# Designing a minibinder for Enhancer of rudimentary homolog

The target, Enhancer of rudimentary homolog from Lophotrochozoa: MSAMSRPANNYEMSHTILLVQPSKKPEGRTYSDYESVNECLEGTCKIFEEYLKKMNPNSPSITYDISQLFDFIDQLADLTCLVFDKASGKYVPHNKAWIKEKIYVLLRQQAGKA

The starting binder, 85 residues long: GSKKYKNFFFPLTDKDLKILLKYAGVGAFLLANAEKISEKEFEKKFKELDKEAKKEAKKNKKLLKFLKRLFKRFRKKFKKIIKKQ

The site centers on the target's strands, including Tyr31, Phe84 and Tyr91, with His15, Arg29 and Glu35 in neighboring loops. The binder meets it with an N-terminal loop, helix 1 and helix 3.

All structures and binding effects here are computed, not measured. Each variant is built on and compared with the reference, the best design so far. Residues belong to the binder unless marked as the target's.

## The N-terminal loop and helix 1

What happens with Y5N and D14W together? Loop residue Tyr5 rests on target Tyr34, while Asp14 in helix 1 forms a salt bridge with target Arg29.

Result: Predicted affinity is essentially unchanged, and neither edit is kept. Asn5 grazes target Asp33, and Trp14 finds no stable partner.

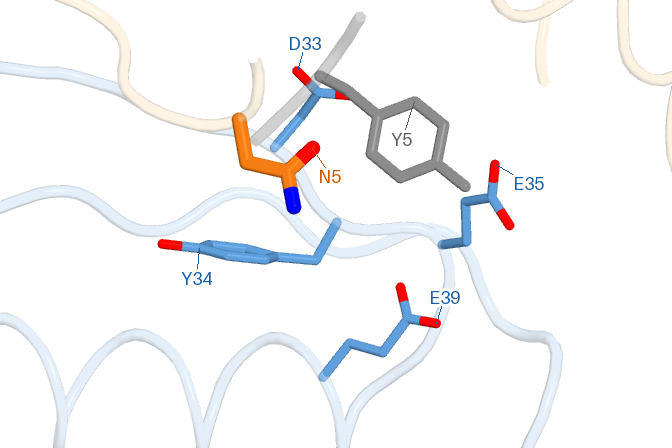
Y5N near target Asp33 and Tyr34, with the old side chain gray, the new one orange and target residues blue. In every panel, a dashed line is a polar contact in that particular model; the discussion ignores those that don't recur across predictions.

What about D14Y alone? It replaces the same partner of target Arg29.

Result: The variant underperforms in silico. Tyr14 makes no lasting contact. Losing the salt bridge may contribute, though the previous variant tolerated that loss.

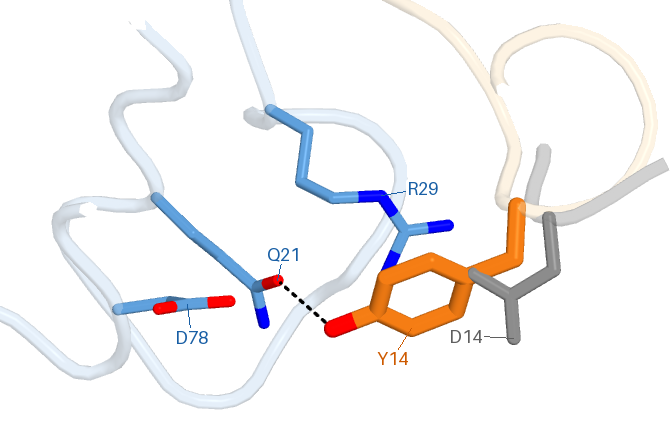
D14Y near target Arg29.

How do L17W and L21V fare? These helix 1 leucines lie against target Tyr31 and Tyr91, respectively.

Result: Predicted affinity falls sharply, and the binder cannot be placed reliably. Crowding at 17 or a cavity at 21 could be responsible.

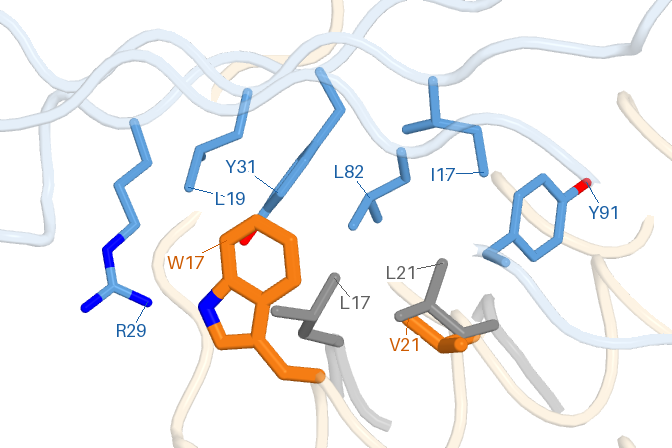
L17W and L21V near target Tyr31 and Tyr91.

What do F9W and A32K do? Phe9 in the loop covers target Thr30 and Tyr31. Ala32 in helix 1 touches target Lys86 and hydrogen-bonds to it through the backbone.

Result: The pair is computed to be highly unfavorable, with no dependable binding mode. Tryptophan's bulk or a lysine beside target Lys86 might be the cause.

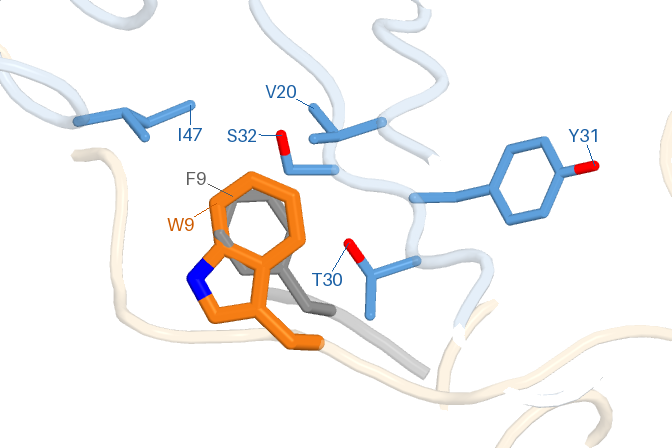
F9W near target Thr30, Tyr31 and Ser32.

## Around target Arg29 and Tyr31

How does L12I compare? Leu12, in the loop, leans on target Tyr31.

Result: It outperforms the reference in silico and takes its place. Ile12 keeps that contact, adds packing against target Arg29 and forms a backbone-to-backbone hydrogen bond with it. Beta-branched residues favor extended backbones, which may encourage this pairing. Phe10 and Phe66 also reach target Tyr31, while Leu17 moves to target Leu19.

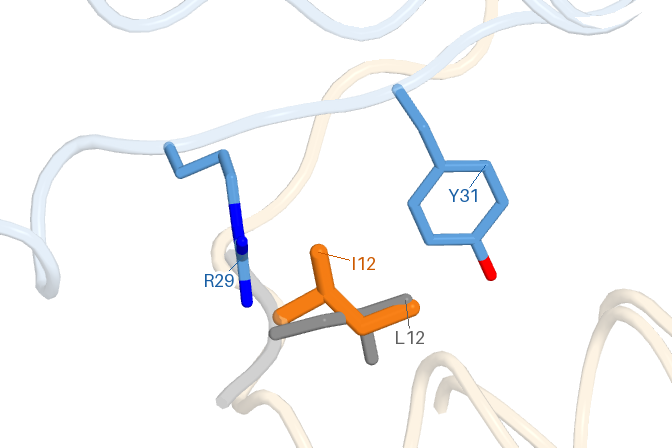
L12I beside target Arg29 and Tyr31.

What follows from F9S? Phe9 now sits against target Thr30, Ser32 and Ile47.

Result: The edit is expected to reduce affinity. Ser9 hydrogen-bonds to the backbone of target Glu27, but the ring's packing and Ile12's backbone pairing disappear. The ring probably helps anchor the loop.

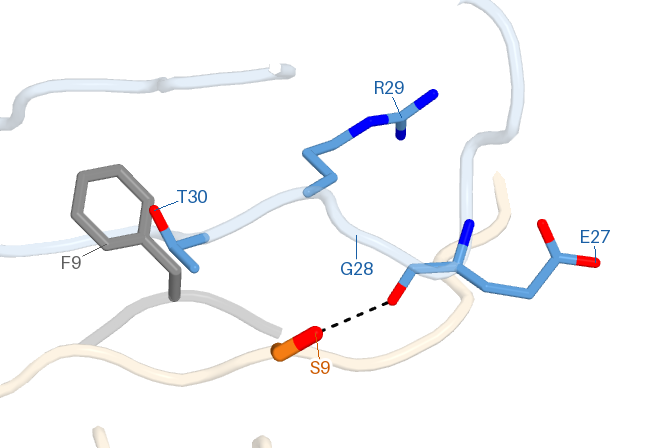
F9S near target Glu27 and Thr30, with the old binder overlaid on the new pose.

What is the effect of L20M with L63I? Leu20 in helix 1 contacts target Ile17 and Tyr31; Leu63 in helix 3 only brushes that tyrosine.

Result: Predicted affinity falls. Ile63 still brushes target Tyr31, but Met20 loses target Ile17, and Ile12's backbone pairing goes. Either edit could be loosening the fit.

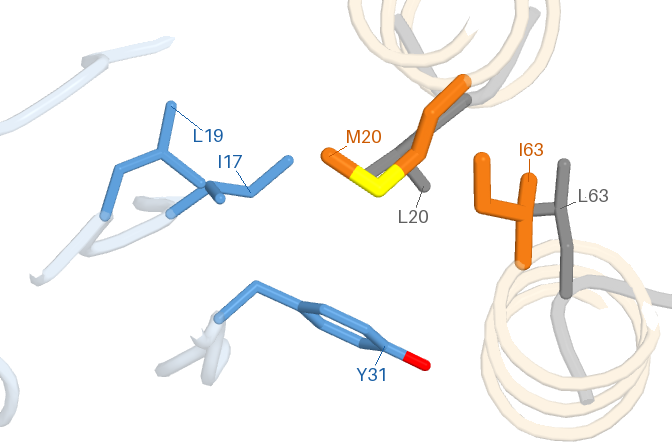
L20M and L63I near target Ile17, Leu19 and Tyr31.

Where do L17E and A32W lead? Leu17 meets target Leu19, and Ala32 still adjoins target Lys86.

Result: The variant underperforms badly in silico. Glu17 gains a salt bridge to target Arg29 and a hydrogen bond to target Tyr31, while Trp32 keeps the packing but loses the backbone bond. Ile12's pairing also breaks. Partly burying a charge may cost more than the new bonds repay, though tryptophan could contribute.

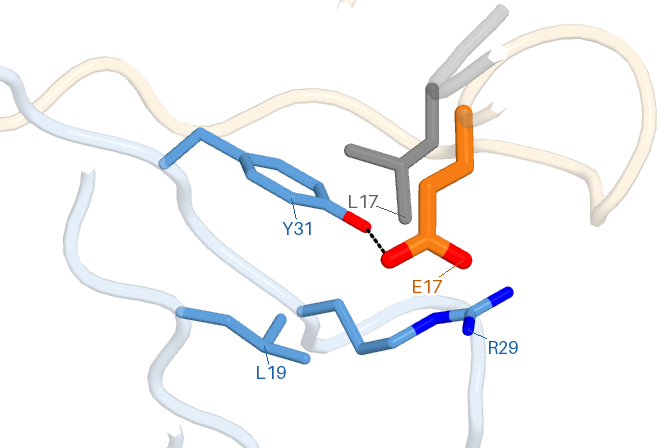
L17E among target Leu19, Arg29 and Tyr31.

## Toward target His15, Glu35 and Phe84

What happens with F29H and L70S? Phe29 in helix 1 lies on target Phe84, and Leu70 in helix 3 on target His15.

Result: The pair is expected to reduce affinity greatly, and no trustworthy pose emerges. Both edits make hydrophobic positions more polar, plausibly weakening the packing.

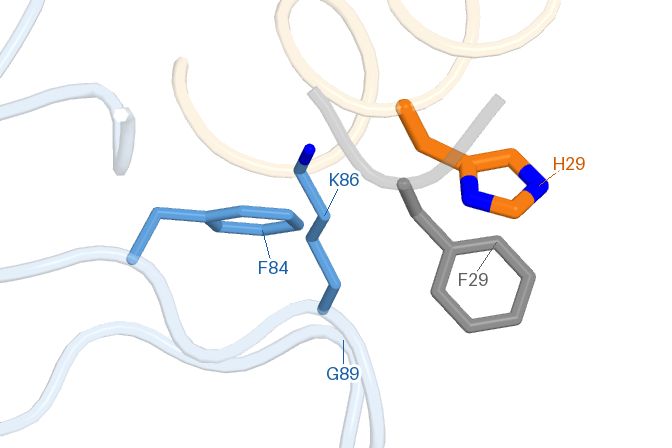
F29H near target Phe84, Lys86 and Gly89.

How does L70Y fare alone? It puts a ring where leucine meets target His15.

Result: The edit is computed to be strongly unfavorable. Tyr70 still touches that histidine, so the contacts do not explain the drop.

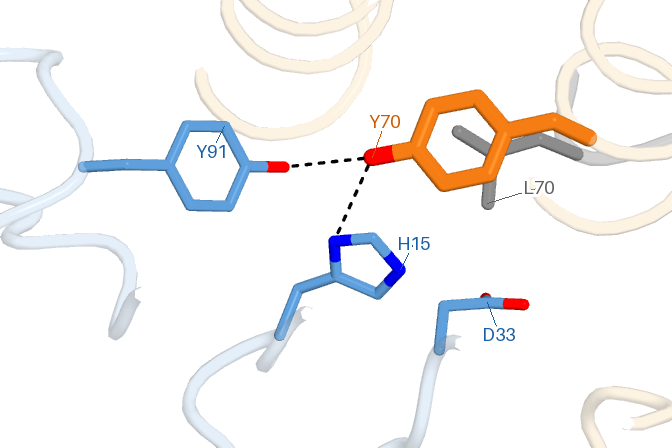
L70Y near target His15 and Asp33.

What do F29V and K77M do together? Phe29 contacts target Phe84, and Lys77 in helix 3 makes a salt bridge with target Glu35.

Result: Predicted affinity rises substantially, and this variant becomes the reference. The binder repositions, with Val29 against target Phe84 and Gly89, and Met77 across target Met13, His15 and Glu35. Arg73 gains a hydrogen bond to the backbone of target Asp33. Broader nonpolar packing likely helps, but neither edit can be credited separately.

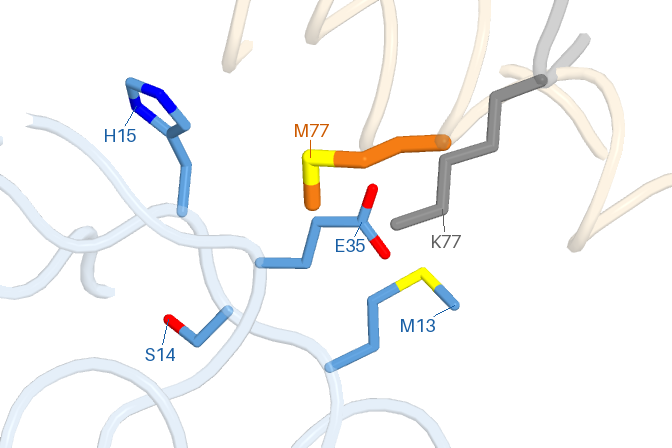
K77M beside target Met13, His15 and Glu35.

What about K76E? Lys76, in helix 3, only skims target Glu35.

Result: The variant underperforms by a wide margin in silico. Glu76 has no stable contact, Arg73 loses its salt bridge to target Glu35, and Ala24 loses its backbone bond to target Tyr91. Repulsion between the glutamates is a likely reason.

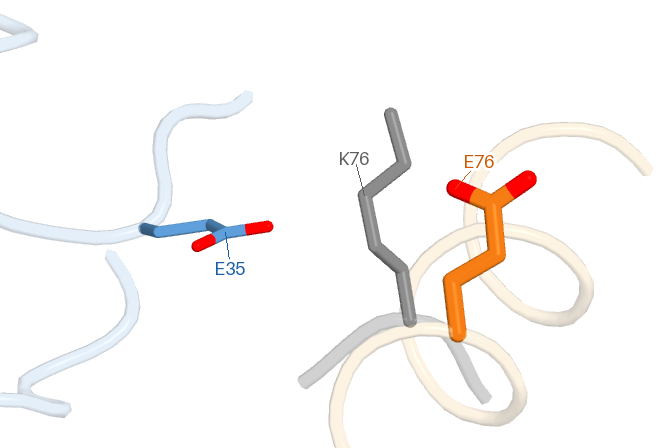
K76E near target Glu35.

How does F66I compare? Phe66, in helix 3, presses on target Tyr31.

Result: The edit is computed to be neutral and is not kept. Ile66 holds the same contact, suggesting that a ring is optional here.

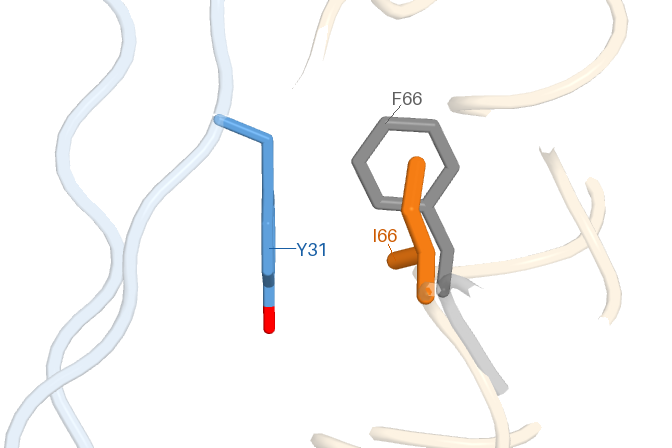
F66I beside target Tyr31.

What comes of D14Y with F74Y? Asp14 pairs with target Arg29, and Phe74 in helix 3 rests on target His15.

Result: Predicted affinity falls steeply. Tyr14 has no steady partner; Tyr74 keeps its packing and hydrogen-bonds to target Tyr91. The binder shifts, and Ala24's bond to that tyrosine disappears, perhaps displaced by the new hydroxyl. D14Y, already unfavorable alone, may also contribute.

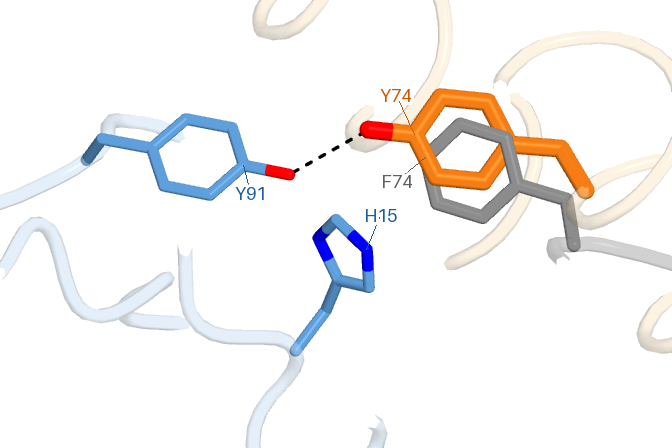
F74Y near target His15 and Tyr91.

## The binder's loop and its neighbors

What does P11R do? Pro11, in the loop, lightly touches target Glu27, Arg29 and Thr30.

Result: Predicted affinity holds level, and the reference stays. Arg11 touches the same residues just as lightly, so this side chain probably contributes little.

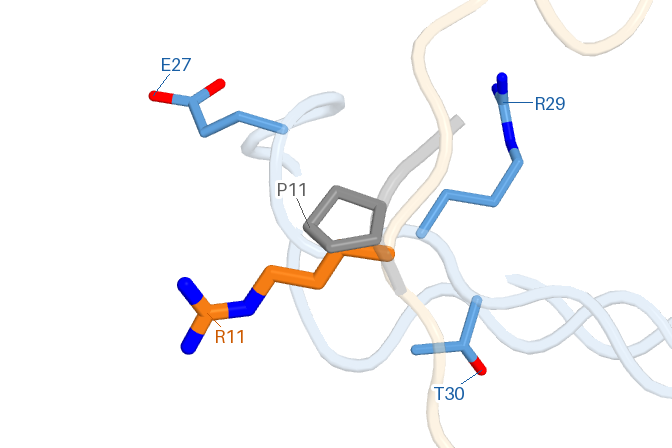
P11R near target Glu27, Arg29 and Thr30.

How do F10Y and L17E fare? Loop residue Phe10 grazes target Arg29, Thr30 and Tyr31, while Leu17 sits on target Leu19.

Result: The combination is computed to be very unfavorable. Tyr10 loses touch, and the pose shifts. Glu17 again bonds to target Arg29 and Tyr31. Both variants containing it fare poorly, suggesting a preference for leucine, although L17E is never tested alone.

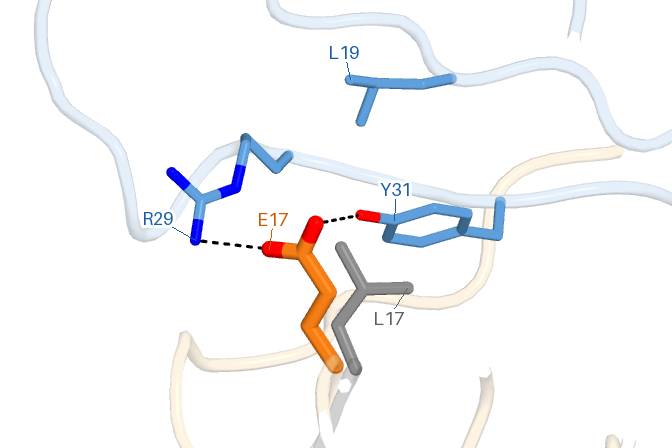
L17E beside target Leu19, Arg29 and Tyr31.

What happens with T13P and D14Y? Thr13, just before helix 1, brushes target Arg29, the salt-bridge partner of Asp14.

Result: The pair is expected to reduce affinity. Pro13 makes no lasting contact, Tyr14 lies against the arginine, and the binder moves. That packing apparently cannot make up for the disturbance.

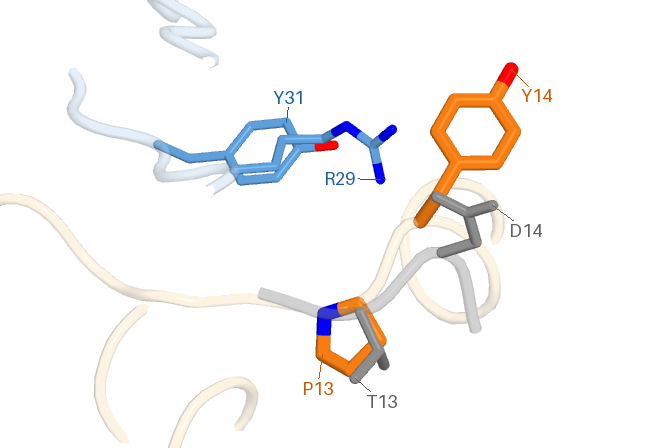
T13P and D14Y near target Arg29 and Tyr31.

What about Y5P with F74Y? Tyr5 now skims target Ile47 and Glu50, and Phe74 contacts target His15.

Result: The variant heavily underperforms in silico. Pro5 has no steady contact, and Tyr74 trades the histidine for a hydrogen bond to target Tyr91. As the pose shifts, Lys80 and Ile81 leave target Met13. The recurring hydroxyl is suspect, though never isolated.

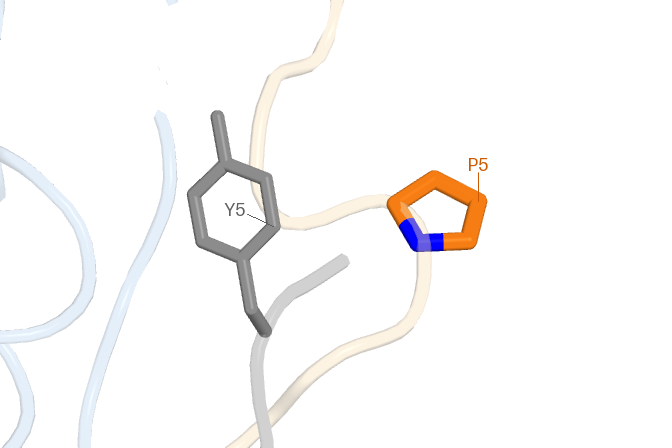
Y5P, with the old binder overlaid on the new pose and no target residue close enough to draw.

How does K4R compare? Lys4, in the loop, has no consistent target contact.

Result: Predicted affinity is about the same, and the edit is not kept. Arg4 preserves the charge and likewise finds no partner.

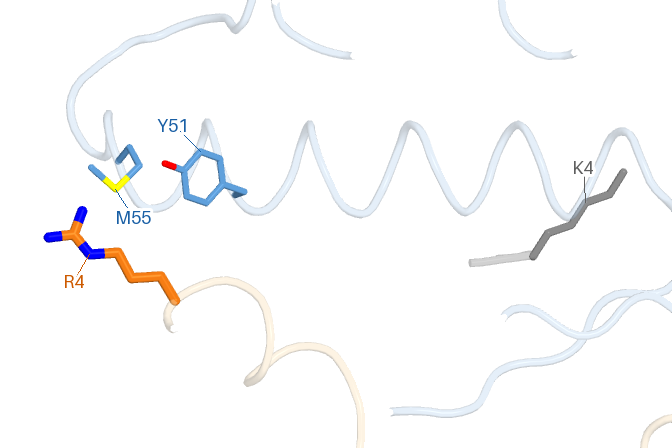
K4R with target Tyr51 and Met55, the old binder overlaid on the new pose.

## What this target wants

The best design carries L12I, F29V and K77M. It far outperforms the start in silico, with a confidently modelled interface.

Its sequence: GSKKYKNFFFPITDKDLKILLKYAGVGAVLLANAEKISEKEFEKKFKELDKEAKKEAKKNKKLLKFLKRLFKRFRKMFKKIIKKQ

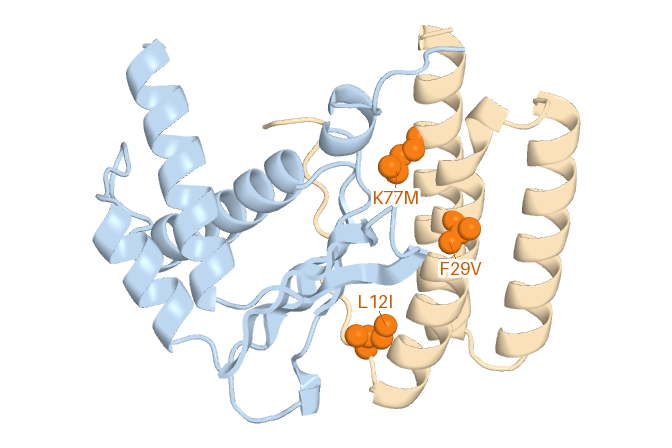
The final complex, with the target pale blue, the binder pale orange and side chains that differ from the start as orange spheres.

The predictions favor a largely hydrophobic face. In the loop, that means Phe9 against target Ile47 and beta-branched Ile12 pairing its backbone with target Arg29. In helix 1, leucines 17, 20 and 21 cover target Leu19, Tyr31 and Leu82, while small Ala24, Ala28, Val29 and Ala32 fit against target Tyr91, Phe84 and Lys86.

In helix 3, they favor phenylalanine or isoleucine at 66, leucine at 70, and Phe74, Met77 and Ile81 over target His15 and Met13. Support for Met77 and Val29 comes only as a pair. Complementary charges border this packing: Asp14 for target Arg29, Arg73 for target Asp33 and Glu35, and Lys80 for target Glu35.

The predictions argue against serine at 9, tyrosine at 14 or 70, and glutamate at 76. Paired edits also cast doubt on glutamate at 17, large residues at 32 and tyrosine at 74. On this surface, a new hydrogen bond seems a poor trade for established packing.